The target is the minor capsid protein.

Target sequence: MNGVKPIPAELLTDGAVLLTPTGSGYLRDNLDSVRIVRVSAITDYTTGRTRDCTELVMYFDCVNSSPSGTEFAAGQSLEYCGETYEVVSAELFAGEDPHHWRVKARKTGGEHI

Starting binder sequence: MEIKEAEILSIPKEKIEKELGIPVEEIIKNLPYYKDKIAKIAGIPSDYEIESLFGFVSPFEKNEEYLIIFANLRKKEQ

Backbone model:
């Protein structure tokens, strides 16, 4: 789409590490200038219970995010704020040219202290 | 205690331009001014209000375009 601008850089305030499985480990790529939104969190101070967000949505702009040309797929993982989330879907939004990826990732479990 | 949730809203460009009567470029430029109307158009539950929002236009299938809004919601005290 000739008239559709990239996601404005001022909205791309986050970073993450993309983990791509290899035969014996992971390839790690530092993602910069992305936007990460936690979509589901149960935090209730009145009950004294707090749970971490169980799902992230990441926006990676094909122009303004880096590294350029990064592609995403289910089976990868995202490391964000010290936690690892499994990619469950990766969707490319495009007109005539690629515009951005929307990546949904789910926390692999309550593993922490 | 405030309960806050992050939400991503997707509104067809034609729909929001029709509802607000202005081009999407002007809507984005003044996005906070329209937050209550946006909440209604997007179907935000009535026990929540938009605290803050940012938006951009995204291509979708074929020749459709959507206004994508990153919204932080706050539960109303009622």
């Amino acid at each position: 789409m000739n008239g559709v601008k990239p996601i404005p850089a001022e909205l791309l305030t986050d970073g993450a590490v993309l983990l791509t499985p290899t035969g014996s480990g992971y390839l790690r790529d530092n993602l910069d200038s992305v936007r990460i939104v936690r979509v589901s969190a149960i935090t209730d101070y009145t009950t004294g219970r707090t749970r971490d967000c169980t799902e992230l949505v990441m926006y990676f702009d094909c122009v303004n995010s880096s590294p350029s040309g990064t592609e995403f797929a289910a089976g990868q993982s995202l490391e964000y704020c010290g936690e690892t989330y499994e990619v469950v879907s990766a969707e490319l939004f495009a007109g005539e040219d690629p515009h951005h990826w929307r990546v949904k990732a789910r926390k692999t479990g309550g593993e922490h202290i | 205690m405030e309960i806050k949730e992050a939400e991503i809203l997707s509104i067809p460009k034609e729909k929001i331009e029709k509802e607000l009567g202005i081009p999407v470029e002007e809507i984005i430029k003044n996005l906070p001014y329209y937050k209550d109307k946006i909440a209604k158009i997007a179907g935000i539950p009535s026990d929540y209000e938009i605290e803050s929002l940012f938006g951009f236009v995204s291509p979708f299938e074929k020749n459709e375009e959507y206004l994508i809004i990153f919204a932080n919601l706050r539960k109303k005290e009622q």

Every structure here, and every gain, loss or lack of change in binding, is a computational estimate rather than a measurement.

## Trial 1: K4R

The interaction made by the K4R variant is predicted to keep the strength of the starting design. Position 4 lies in the binder's first strand, where neither lysine nor arginine makes lasting contact with the target. The exchange preserves a long, positively charged side chain and alters little else. The starting design remains the best so far.

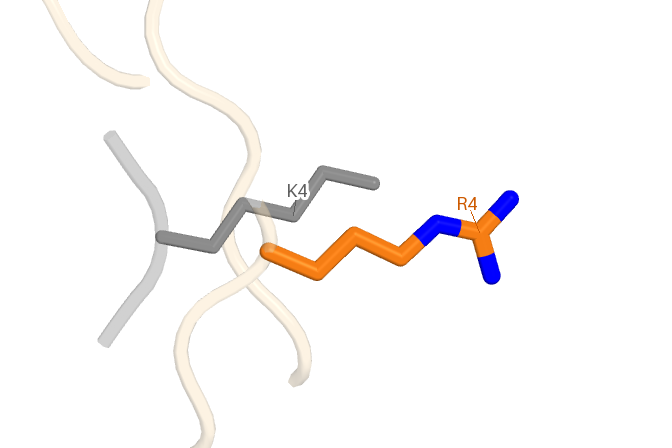
Close-up of K4R, with the old side chain in gray and the new one in orange; target residues, blue in these views, are too distant to appear here. The close-ups each come from a single predicted structure, whose polar contacts are dashed; the discussion ignores those that don't recur across predictions.

## Trial 2: A6N

The next trial tests A6N, and modeled binding to the target rises. In the binder's first strand, alanine only grazes target strand residues V37, R38 and V39. Asparagine reaches farther, resting against V37 and forming a hydrogen bond to the backbone of R38. A small amide suits a place where the target's main chain offers a polar partner, which probably accounts for the gain. A6N is carried forward.

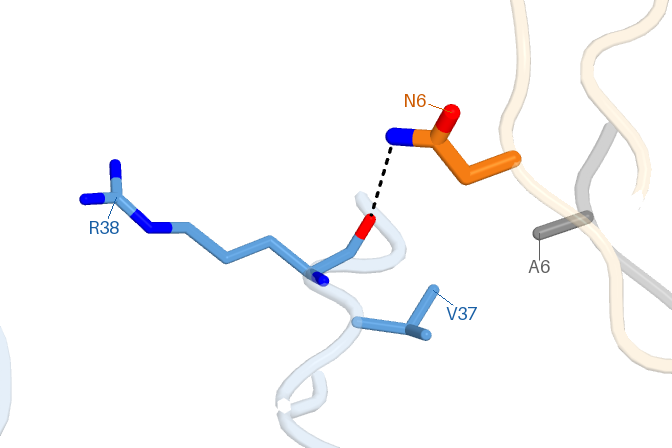
Close-up of A6N with target residues V37 and R38.

## Trial 3: F70E

With F70E, predicted binding weakens sharply. F70, in the binder's third strand, lies against the target's R35, V37 and Y59; with glutamate there, the model cannot place the binder reliably. Although glutamate could in principle pair with R35, it offers a poor substitute for a broad nonpolar ring beside valine and tyrosine, and burying its charge would be costly. F70 stays.

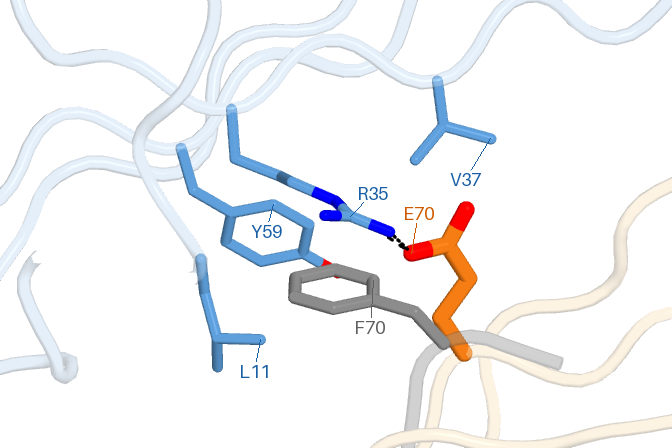
Close-up of F70E with target residues L11, R35, V37 and Y59.

## Trial 4: E61Q

When E61Q is modeled, the complex with the target is destabilized. The mutation removes a negative charge from the binder's second strand, but neither side chain holds a persistent contact with the target. Elsewhere, binder V57 loses its packing against target V4. That loss may contribute, though the contacts do not show how it follows from the mutation. E61 is retained.

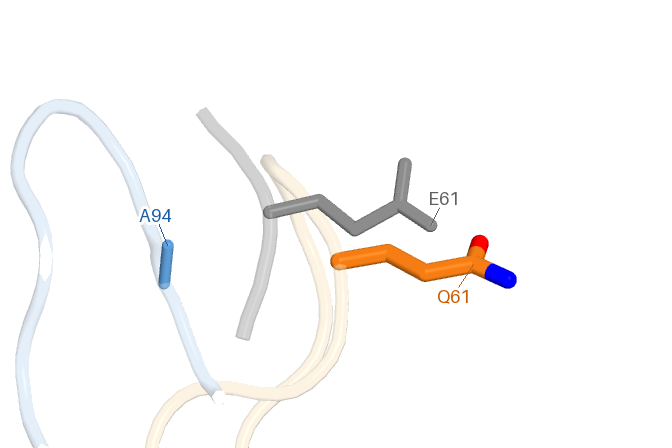
Close-up of E61Q with target residue A94.

## Trial 5: F54E

According to the structural model, F54E greatly increases binding to the target. The phenylalanine, in the binder's second strand, leans on L11 in a target helix. Glutamate keeps that contact and adds a salt bridge with target R35. Its methylene groups can meet the leucine while its carboxylate reaches the arginine. Either the new charge pair or the removal of a bulky ring could underlie the gain, since this mutation does both. F54E joins A6N in the best design so far.

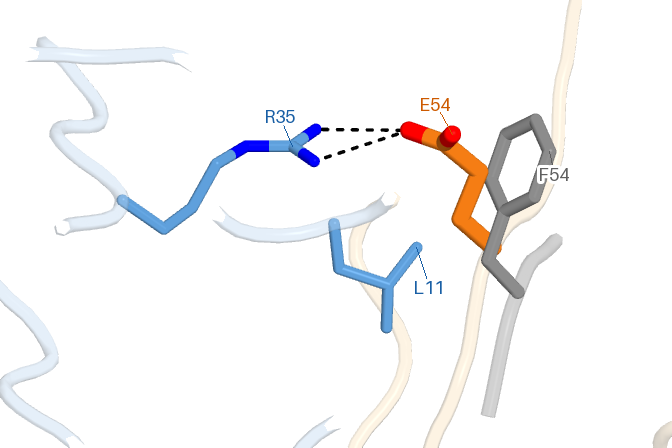
Close-up of F54E with target residues L11 and R35.

## Trial 6: S58G and F60G

The interaction made by the S58G and F60G variant is predicted to gain strength over the best design so far. Both positions belong to the binder's second strand. S58 brushes target V4, F93, H99 and H100, whereas G58 brushes only V4 and H99. F60, which lay against target F93 in the starting design, no longer has a regular partner, and G60 makes only faint contact with F93.

The binder also shifts on the target, bringing its E61 near the like charge of target E91, ordinarily an unfavorable arrangement. These contacts do not explain the improvement. Glycine's small size and flexibility may let the strand settle more comfortably, but neither mutation can be credited alone. Both are carried forward.

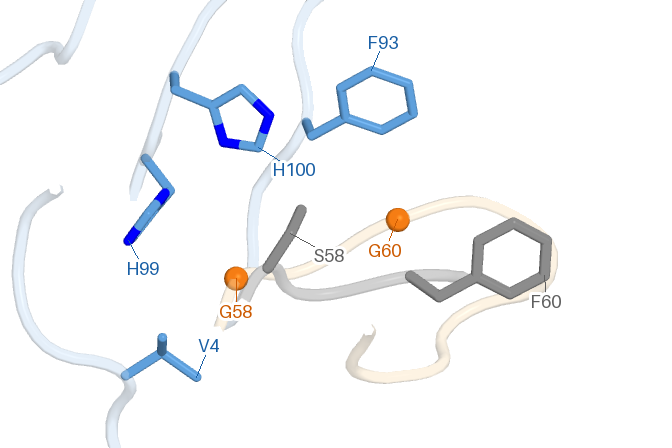
Close-up of S58G and F60G with target residues V4, F93, H99 and H100.

## Trial 7: I8F and I11G

This trial combines I8F with I11G, and modeled binding drops steeply. Binder I8, in the first strand, nestles against the target's V37, V57 and Y59. Phenylalanine fails to maintain those contacts, and the binder moves to a different position. A rigid ring may not fit the nonpolar patch that accommodates a branched isoleucine.

Binder position 11, in the same strand, does not engage the target with either residue, but glycine there could loosen the fold. The blame cannot be divided between the mutations, and both are discarded.

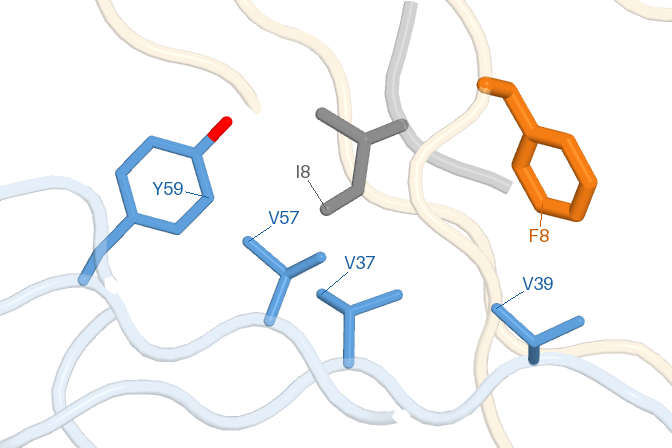
Close-up of I8F with target residues V37, V39, V57 and Y59.

## Trial 8: V57A and F70Y

With V57A and F70Y, binding is predicted to weaken severely. Beforehand, binder V57 in the second strand skims target V4, K5 and H99, while F70 in the third strand sits against R35, V37 and Y59. The variant has no dependable modeled arrangement, so its new contacts are unknown.

Tyrosine's hydroxyl might crowd the site or be buried without a partner, which would agree with the poor showing of glutamate at position 70. However, alanine also favors a strand less than valine does, and either mutation could be responsible. Neither is kept.

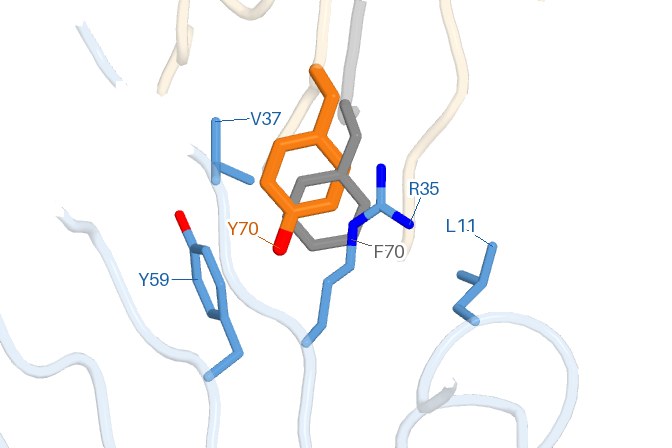
Close-up of F70Y with target residues L11, R35, V37 and Y59.

## Trial 9: P59K

When P59K is modeled, the complex is strongly destabilized. P59, in the binder's second strand, is tucked against target V4, F93, A94 and H99. With lysine, the prediction no longer settles on a trustworthy binding position. Proline provides a compact nonpolar ring and restrains the backbone. A long, charged lysine gives up both properties and probably suits these largely nonpolar surroundings poorly. P59 stays.

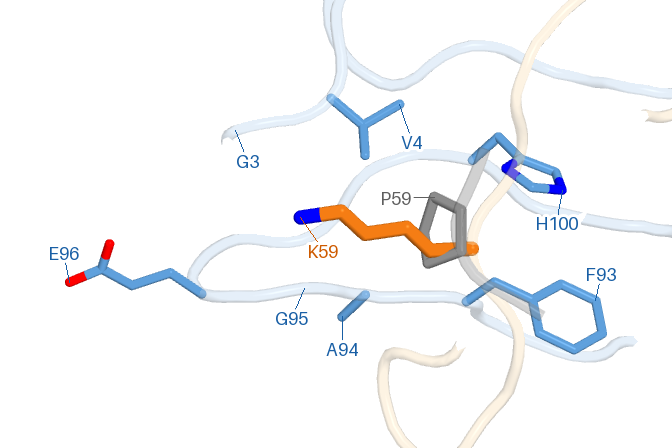
Close-up of P59K, with the variant laid onto the earlier design's pose, showing target residues G3, V4, F93, A94, G95, E96 and H100.

## Trial 10: K4R and V57N

According to the structural model, K4R together with V57N increases binding to the target. Binder position 4 remains free of lasting contacts, and N57 skims target V4, K5 and H99 just as valine did. The differences appear nearby in the second strand, where binder F56 now meets target H100 and binder E61 rests against target F93.

A subtle adjustment of that strand could explain the gain. K4R was neutral in the starting design, which hints at a role for V57N, but V57N is not tested alone. Both enter the best design so far.

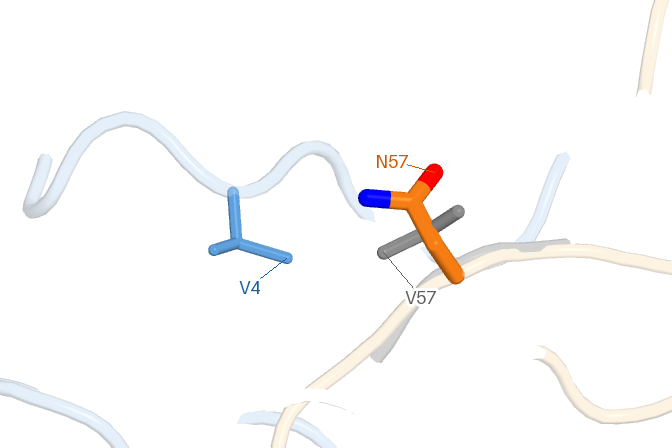
Close-up of V57N with target residue V4.

## Trial 11: E5K and E25D

The interaction made by the E5K and E25D variant is predicted to be about as strong as that of the best design so far. E5K reverses a charge in the binder's first strand, and E25D shortens an acidic side chain in its second helix. Neither position consistently touches the target, before or after. Binder N6 regains its contact with target V37 and its hydrogen bond to the R38 backbone, which had lapsed in the intervening designs, yet no clear benefit follows. The pair is not adopted.

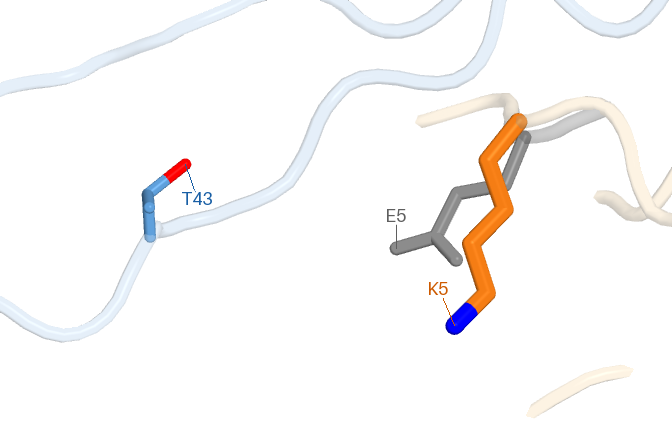
Close-up of E5K with target residue T43.

## Trial 12: E25D

Tried on its own, E25D leaves modeled binding steady. Aspartate preserves the negative charge at this helical position and, like glutamate, stays clear of the target. Binder N6 recovers its hydrogen bond to the backbone of target R38, while binder E61 loses contact with target F93. These changes may offset each other or simply matter little. E25 is retained.

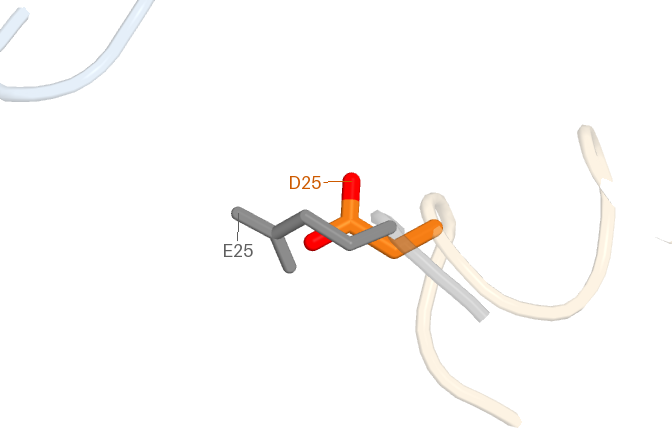
Close-up of E25D, with no target residue close enough to be drawn.

## Trial 13: E54Y

With E54Y, predicted binding weakens. Tyrosine in the binder's second strand still contacts target L11, but the salt bridge with R35 disappears. The mutation also restores an aromatic ring much like the original phenylalanine. Both aromatics fare worse than glutamate, though this comparison cannot separate the effect of charge from that of size. E54 stays.

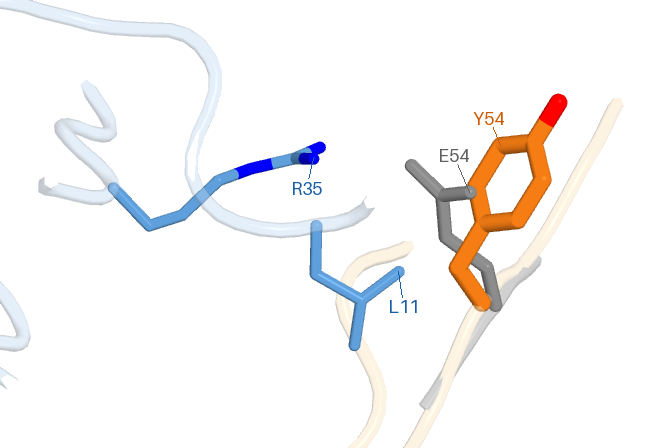
Close-up of E54Y with target residues L11 and R35.

## Trial 14: P32N

When P32N is modeled, the stability of the complex is essentially unaffected. Position 32 is in the binder's second helix, and neither residue there engages the target. Replacing a proline frees the backbone, but unlike the interfacial P59, this one appears dispensable for predicted binding. The best design so far is unchanged.

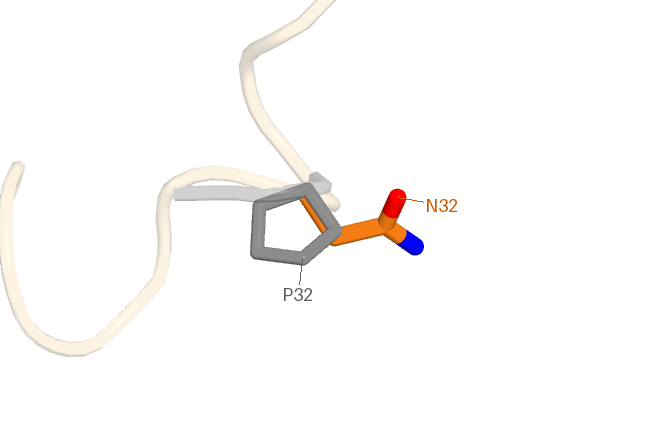
Close-up of P32N, with no target residue near enough to be shown.

## Trial 15: E54V

According to the structural model, E54V leaves binding to the target about the same. Valine keeps the contact with target L11 and gives up the salt bridge with R35, while binder F56 gains contact with target H99.

The salt bridge therefore seems optional. Glutamate and valine perform similarly, while phenylalanine and tyrosine fare worse than glutamate, suggesting that position 54 favors a smaller, nonaromatic side chain. Valine's preference for strands, or the added F56 contact, may also compensate for the missing charge pair. With no clear gain, E54 is kept.

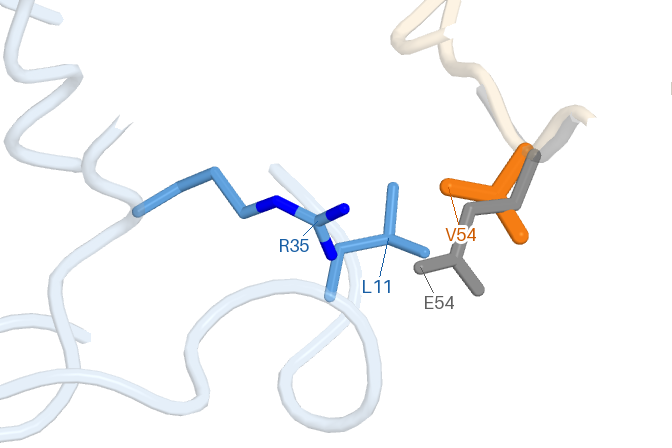
Close-up of E54V with target residues L11 and R35.

## Trial 16: I28V and N72L

The interaction made by the I28V and N72L variant is predicted to match that of the best design so far. I28V trims a nonpolar side chain in the binder's second helix, and N72L replaces an amide with a hydrocarbon in its third strand. Neither site makes sustained contact with the target in either form, so the leucine apparently finds no additional surface to cover. Neither mutation is carried forward.

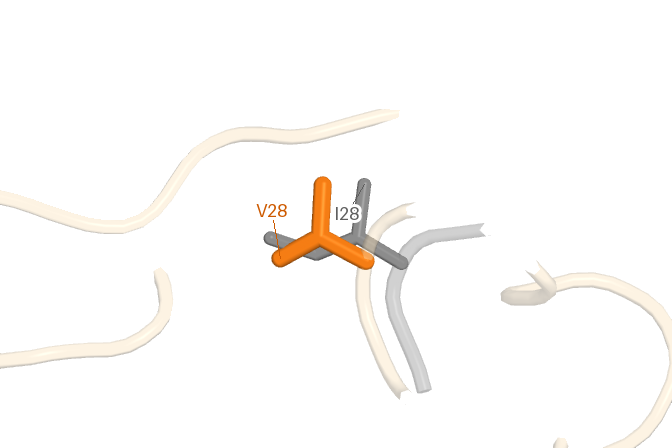
Close-up of I28V, with no target residue within drawing range.

## Trial 17: F56I

This trial tests F56I, and modeled binding falls sharply. F56, in the binder's second strand, spans target I7 in a loop, L11 in a helix, and Y59 and H100 in strands. With isoleucine, the model finds no convincing placement for the binder. Nonpolar character alone seems insufficient here, probably because a branched side chain lacks the reach and flat face needed to bridge these parts of the target. F56 stays.

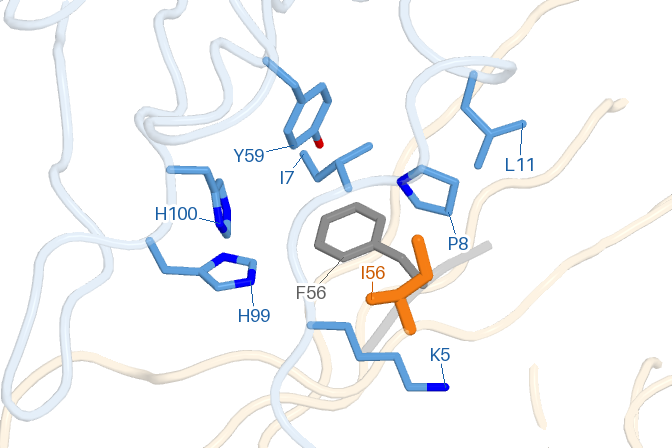
Close-up of F56I with target residues K5, I7, P8, L11, Y59, H99 and H100.

The best design overall is the one from trial 10, carrying K4R, A6N, F54E, V57N, S58G and F60G. It is predicted to bind far more strongly than the starting design, and its interface is modeled with confidence.

Final binder sequence: MEIRENEILSIPKEKIEKELGIPVEEIIKNLPYYKDKIAKIAGIPSDYEIESLEGFNGPGEKNEEYLIIFANLRKKEQ

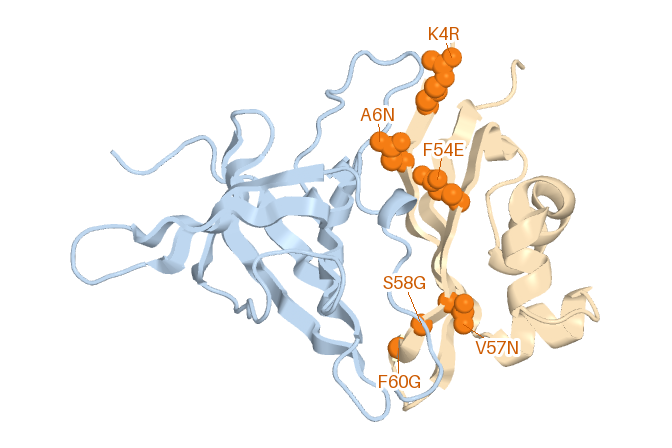
The whole final complex, with the target in pale blue, the binder in pale orange and side chains that differ from the start as orange spheres.

The predictions favor a largely nonpolar interface built from the binder's strands. Target Y59 is central, contacted by binder I8, F56, I68 and F70. The favored residues are phenylalanine at 56 and 70, compact proline at 59 against target F93, A94 and H99, and probably branched isoleucine at 8. Binder I3 adds contact with target T43.

Around this core, the models favor glutamate or valine at binder position 54, beside target L11 and R35. Glutamate is preferred to glutamine at 61, where in the final design it touches target F93 and forms a salt bridge with R102 despite the nearby E91. Asparagine improves on alanine at 6, although its hydrogen bond comes and goes. The glycines at 58 and 60 are supported only as a pair, and N57 only alongside R4.

The predictions argue against aromatic bulk at binder position 54, an acid at 70, lysine at 59 and isoleucine in place of the ring at 56. Phenylalanine at 8 and tyrosine at 70 also warrant caution, although each was tested only together with another mutation.